Designing a minibinder against a plasmid stabilization system protein

The target is a plasmid stabilization system protein from Alphaproteobacteria, possibly just one domain of it.

Target sequence: MVRLTRSAAFLDDLKNTLRTSEESWGRDGRVRYALLVTRALNDLAGDPSRNGVREVSGRPGVFGYHLRHSRDAVPTGHRIGRPRHVVFFQLGDDQQVVRLLRLLHDRMLPSLWMASGDDVL

Starting binder: SKEVEELKKLSPEERSKKLKKILKKIDKKYKKFVKKNGSEYLTKKQEKEINKLAELAYAFLLIMLEQ

Co-folded model of the target and the binder:
Amino acid sequence: MVRLTRSAAFLDDLKNTLRTSEESWGRDGRVRYALLVTRALNDLAGDPSRNGVREVSGRPGVFGYHLRHSRDAVPTGHRIGRPRHVVFFQLGDDQQVVRLLRLLHDRMLPSLWMASGDDVL
Amino acid sequence: SKEVEELKKLSPEERSKKLKKILKKIDKKYKKFVKKNGSEYLTKKQEKEINKLAELAYAFLLIMLEQ
């Protein structure tokens, strides 16, 4: 399992996402999102090349991991139905560290959508 | 909380193992409750137990992100 580090921007993104989830869906929504992110980051630390990890087009060495790829590892009654956020990260120290960069809503990333869809199709 | 203070005394490897154990405990408790109830709907008490573990897991994650 590799070590996790984070930028200040990632921590801000995470806190803002949880605040927005609580405002929209109450404490239960916040708890479900916190569990999802915790699960996803644990999954990345276990295998940073796991299924769902993609290199960001135009940004060598930067990877994206959409939270939907960890959704089903969360118990059914505590799942977010449609996770919409992507974890962006780099690998450092000869792939011994995951450096968490951003946690962004996928509507803010049209180029990743098009690149992903084109590559898959 | 007291669990968080104990976590701060652990090595990075021990913290990571504890987080995995909490996530596994959530899975096991959820499955046990669903089997007991015969449905995926939890009682308020059962839901509170899962939420408490989920909040603890997130607190552990935040500490791991600072190491």

Every structure and outcome here comes from computer prediction, with nothing measured in the lab.

1. Adding L42F/I50T/L61Y to the starting binder should make binding far weaker. In the original, loop residue L42 grazes the target's H78, while on helix 3, I50 rests against that histidine and L61 lies on the target's T38 and L41. Tyrosine may be too bulky at 61, and threonine offers less greasy surface at 50. The variant has no reliable modelled placement, so neither idea can be checked, and the starting design remains the incumbent.

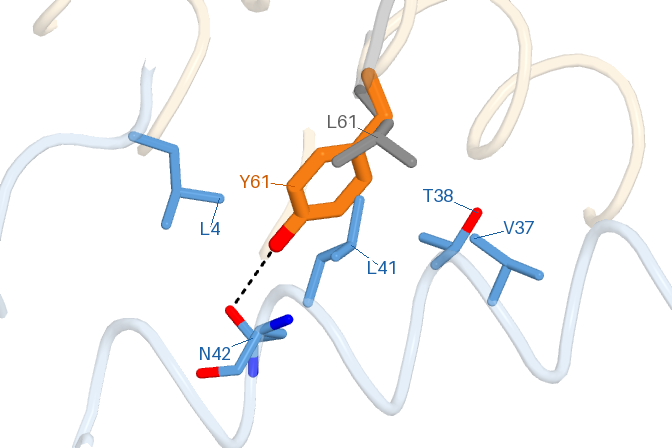
L61Y beside target V37, T38 and L41, with the old side chain in gray, the new one in orange and target residues in blue. Throughout, dashed lines are the polar contacts of just the one model drawn; some don't hold up in repeat predictions, and the text doesn't count them.

2. Here's the takeaway for Y30L/L42F/E66N: predicted binding deteriorates sharply. The binder's Y30, on helix 2, covers the target loop P75, T76 and G77 and hydrogen-bonds to the G77 backbone. Leucine touches P75 and H78 but cannot make that bond. F42 only skims G77, and N66 gives up a faint contact with target R6. Binder I26 also leaves P75, and binder N51 loses its hydrogen bond to H78, suggesting a looser hold on the whole loop.

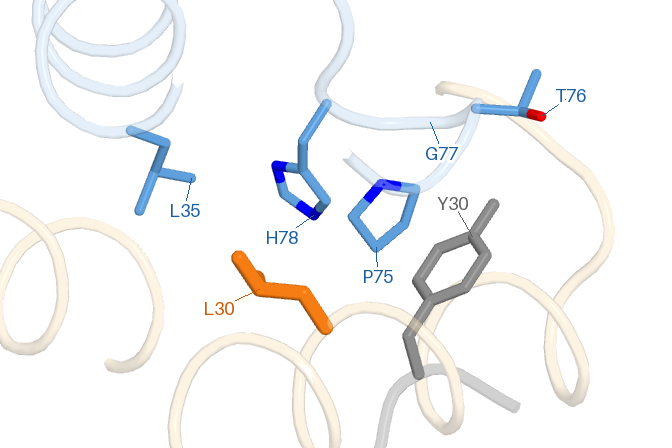
Y30L and the target loop from P75 to H78.

3. Engagement of the target by the L65Q/Q67Y variant is predicted to wane. The binder's L65 lies against L4 and R6 on a target strand. Glutamine moves to T5 and makes a backbone hydrogen bond with R6. The terminal Y67, replacing a glutamine that hardly reached the target, spreads over T5, R6, S7 and R99 and bonds to the backbones of R6 and L100. These gains don't explain the decline, though losing leucine's hydrophobic contact may contribute.

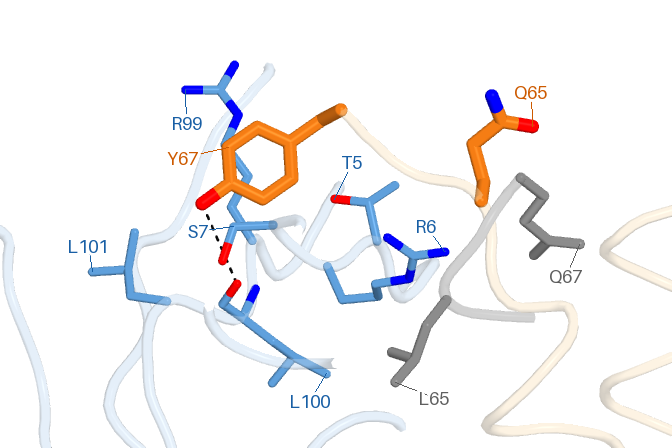
Q67Y and L65Q near target T5, R6 and L100, with the old binder laid onto the new pose.

4. For the S16Q/Y30R/E55M variant, the modelled interface binds about the same. On the binder, Q16 makes fuller contact with target M1, while R30 loses tyrosine's hydrogen bond and only brushes the target loop. M55 stays on target V31 but forfeits the salt bridge to target R27. A new bridge between binder E47 and target R32 may help offset those losses. The incumbent stays.

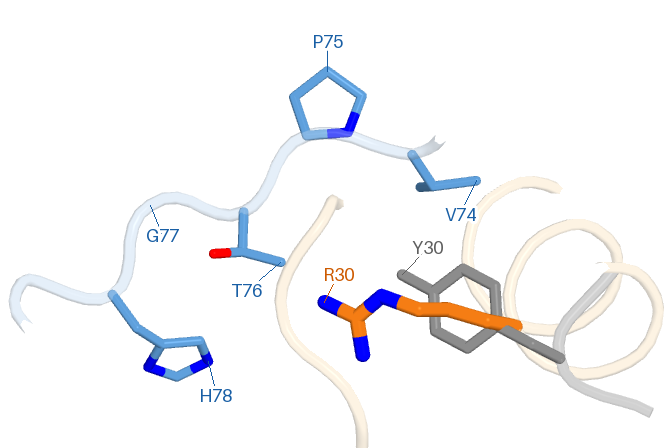
Y30R beside target V74, P75, T76 and G77.

5. Adding Y30H/N51T/Y58P should make binding weaker. The binder's Y58 sits in the middle of helix 3, against a hydrophobic patch formed by target L14, L18 and A34. Proline reaches neither leucine, touching target R30, V31 and A34 instead, and it tends to distort helices. Binder H30 keeps only P75, and T51 retains the bond to H78 but leaves V31. Proline is a plausible culprit, though it isn't tested alone.

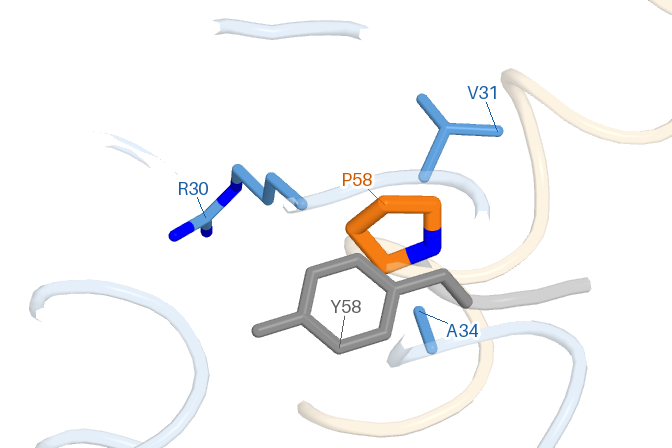
Y58P near target R30, V31 and A34, with the old binder laid onto the new pose.

6. Here's the takeaway for L19H/E47R/N51D: predicted binding holds steady. The binder's E47, on helix 3, sits near the like-charged D28 of the target. Arginine turns that into a salt bridge, bonds to the G77 backbone and leans on H78, but it also approaches the target's positive R32. One repulsion may simply replace another. H19 and D51 keep their predecessors' contacts, and none of these mutations is carried forward.

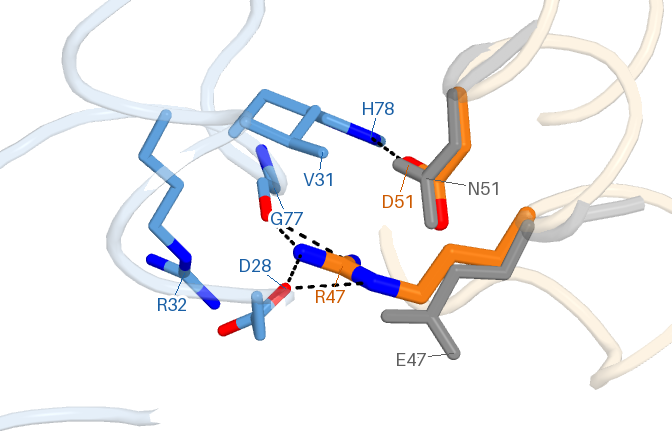
E47R and N51D among target D28, V31, R32 and H78.

7. Engagement by the Y58R/E66L variant is expected to fall steeply. Arginine brings a charge to the binder position facing the target's L14 and L18, while leucine replaces a glutamate that only grazed target R6. No trustworthy pose emerges, but putting a charge into a greasy patch seems the likelier problem.

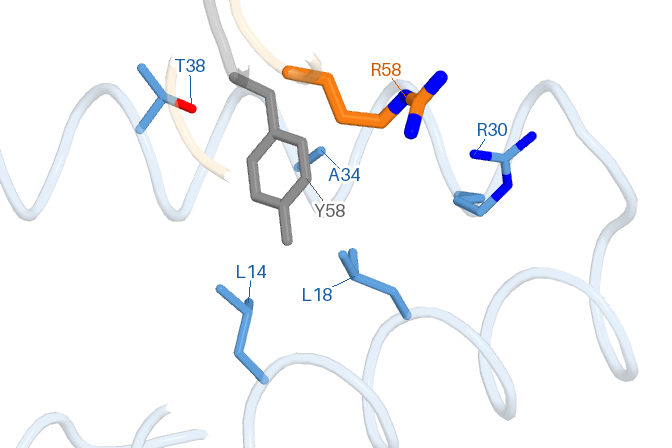
Y58R with target L14, L18, R30 and A34.

8. For the D27N/Y30H/Y58F variant, the interface is predicted to bind better. The binder's D27, on helix 2, made only glancing contacts. Asparagine, which can donate a hydrogen bond where aspartate cannot, bonds to the backbone of target A73 and rests on P75. Binder H30 touches P75 and G77 and preserves the G77 backbone bond. F58 covers L14, L18 and A34 just as tyrosine did, and shedding the hydroxyl may suit that nonpolar patch. The credit can't be divided, and all three mutations enter the new incumbent.

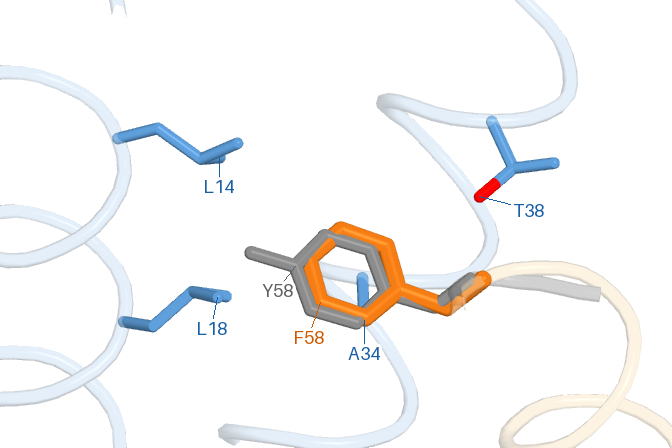
Y58F against target L14, L18 and A34.

9. Adding R15Q/E47Y should make binding tighter. Binder position 15 has no lasting target contact before or after, which points tentatively to 47. There, tyrosine removes the negative charge beside target D28, hydrogen-bonds to R32 and the G77 backbone, and lays its ring on H78. A neutral, polar side chain plausibly suits a spot flanked by opposite charges. Although binder H30 loses its own bond to G77, this variant becomes the incumbent.

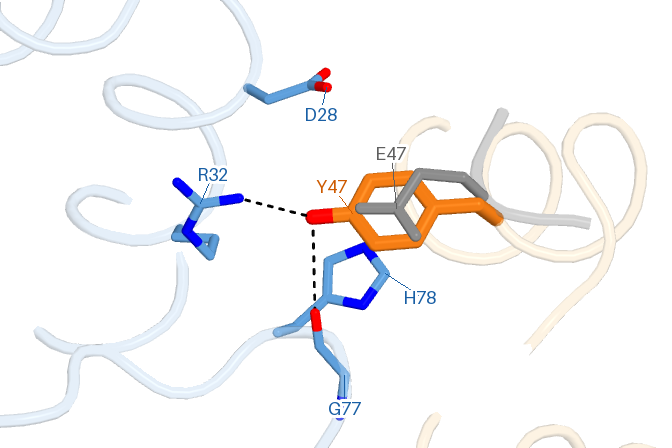
E47Y among target D28, R32, G77 and H78.

10. Here's the takeaway for S16A/Y47K/L62M: computed binding is about unchanged. Binder K47 loses tyrosine's hydrogen bonds and its H78 contact, and sits near the like-charged target R32. A16 still touches target M1, and M62 only skims target L11 and L14. The contacts don't explain why the loss is tolerated, but it cautions against calling Y47 essential. The incumbent is kept.

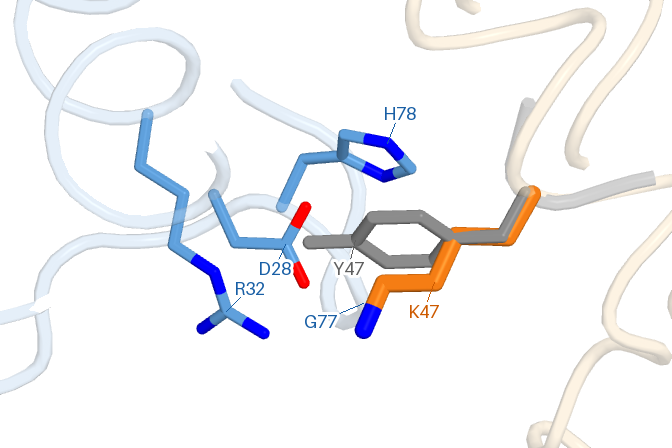
Y47K with target D28, R32, G77 and H78.

11. Engagement by the F58L/L61V variant is predicted to weaken. Both mutations shrink hydrophobic side chains on the binder's helix 3. L58 keeps target L18 and A34 but no longer reaches L14, and V61 keeps T38 but loses L41. Binder L65 trades target L4 for F10, and binder E66 gains a salt bridge to target K15, which apparently doesn't make up for the thinner packing.

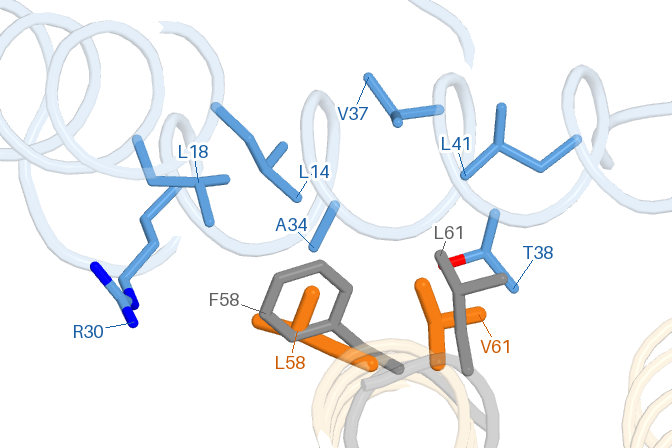
F58L and L61V facing target L14, L18, A34, T38 and L41.

12. For the A54I/F58K variant, the modelled interface binds far worse. Binder K58 abandons both target leucines, keeps A34 and places its charge near the target's positive R30. I54 extends alanine's contact with L35 to V31 and H78, yet the binder's Y47 loses its bond to G77 and N51 loses one to D28. The larger residue may crowd its neighbors, but the uncovered hydrophobic patch is the more obvious suspect.

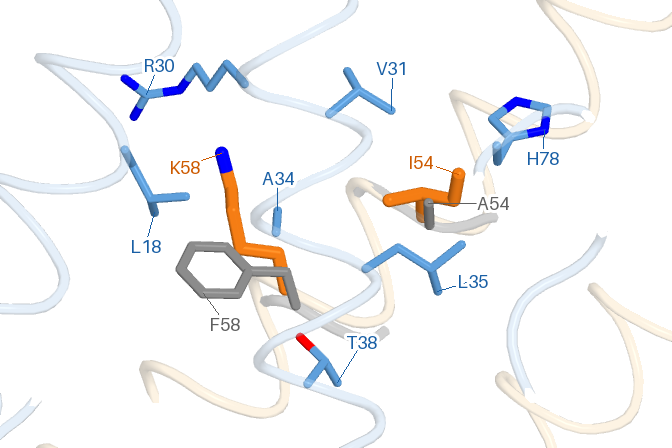
F58K and A54I near target R30, V31, A34 and L35.

13. Adding L23K/L61V/L65I should make binding much weaker. The binder's L23, on helix 2, lies against target R39 and N42, so lysine would bring a positive charge up to an arginine. The other mutations put beta-branched residues, less comfortable in helices, where leucines met the target's T38 and L41 and its L4 and R6. The prediction settles on no dependable complex, leaving these explanations as inferences.

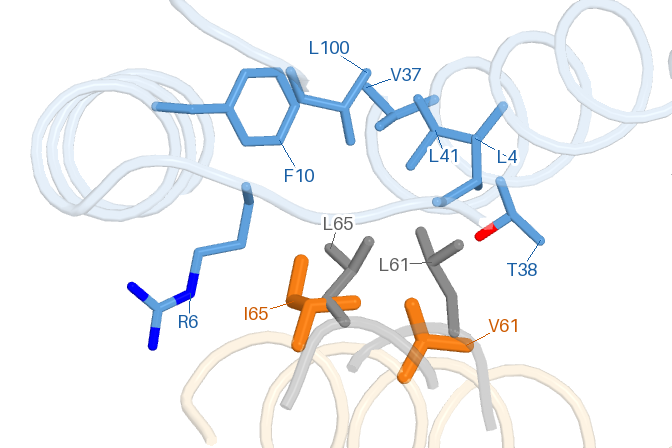
L65I and L61V with target L4, R6, T38 and L41.

14. Here's the takeaway for L19V/L23F/L62E: predicted binding deteriorates badly. Binder position 19 moves from target T38 to N42, while F23 keeps R39 but swaps N42 for L35. E62 loses leucine's light touch on target L14. Binder S16 gains hydrogen bonds to N42, but K20 leaves M1, and N27 and Y47 lose their bonds to the target loop's backbone. The pattern suggests that helix 2 sits differently, at a cost to the wider interface.

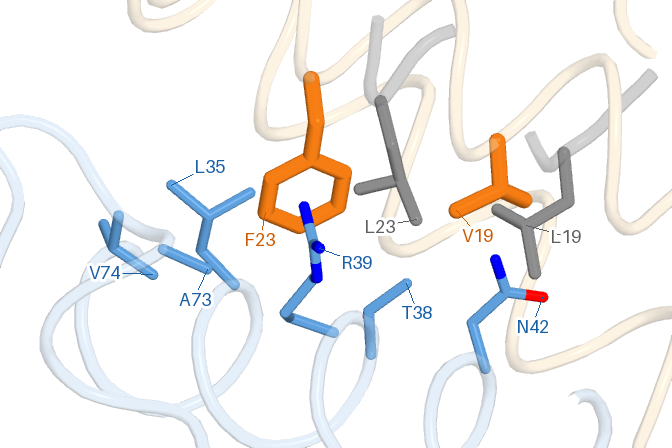
L23F and L19V beside target L35, T38, R39 and N42.

15. Engagement by the F58V/L61V variant is expected to drop sharply. Binder V58 reaches only target A34, and V61 again holds T38 without L41. This makes a useful comparison with variant 11, since the two differ only at 58. Leucine there still touches target L18, whereas valine misses both L14 and L18 and fares worse, supporting the idea that this position needs hydrophobic reach.

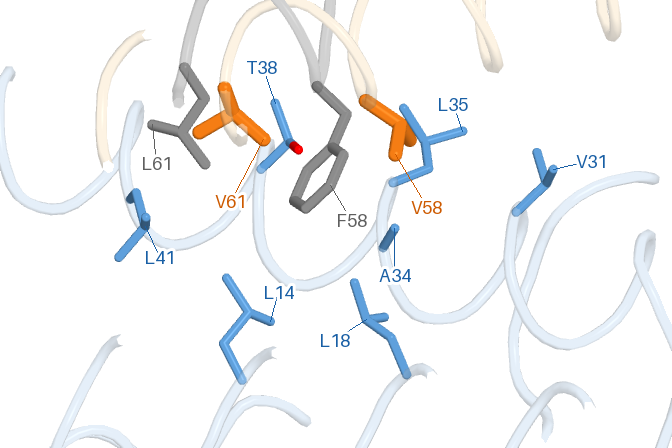
F58V and L61V opposite target L14, L18, A34, T38 and L41.

16. For the L23K/L61I variant, the interface is predicted to bind far worse. Lysine again replaces the binder leucine beside target R39, and isoleucine changes the shape of the side chain that met T38 and L41. As in variant 13, no credible pose is found. Their shared L23K is suspicious, but both also alter binder position 61, so the blame remains open.

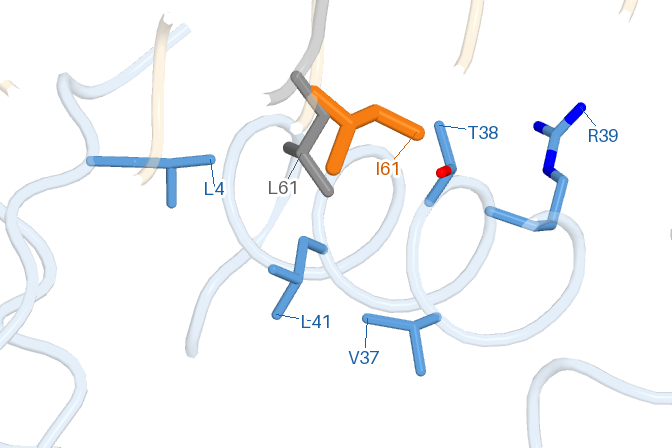
L61I near target V37, T38 and L41, with the variant laid onto the earlier design's pose.

The best design overall is variant 9, which carries R15Q/D27N/Y30H/E47Y/Y58F. It has a confidently modelled interface and is predicted to bind better than the starting design.

Final binder: SKEVEELKKLSPEEQSKKLKKILKKINKKHKKFVKKNGSEYLTKKQYKEINKLAELAFAFLLIMLEQ

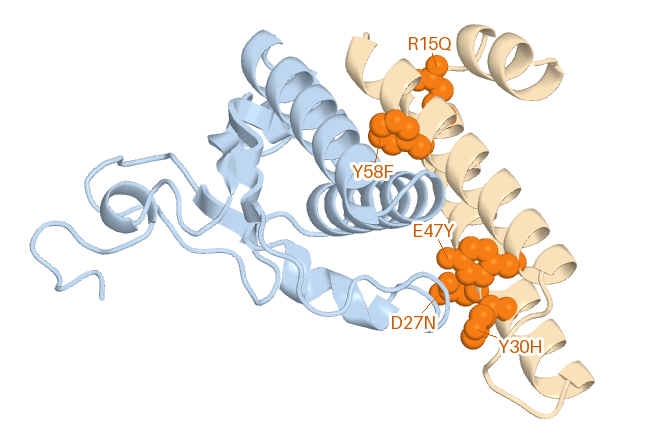
The final complex, with the target in pale blue, the binder in pale orange and side chains that differ from the start as orange spheres.

So what does this target want? The predictions favor a hydrophobic face on the binder's helix 3, centered on an aromatic at 58, preferably phenylalanine, that covers target L14, L18 and A34. They also favor keeping binder leucines at 61 for T38 and L41, at 65 for L4 and R6, and at 23 for R39 and N42. Every variant that changes one of these leucines does worse, though always alongside other mutations.

Around the target's A73 to H78 loop, the predictions favor neutral hydrogen-bonding residues on the binder: asparagine at 27 for the A73 backbone and tyrosine at 47 for R32, G77 and H78, with histidine at 30 resting on P75 and N51 bonding to D28 and H78. This region looks more forgiving, as some variants with charges at 30, 47 or 51 hold level. The changes to avoid are a charge, a proline or a smaller side chain at 58, lysine at 23, and reshaping the leucines at 61 and 65, even when new contacts appear elsewhere.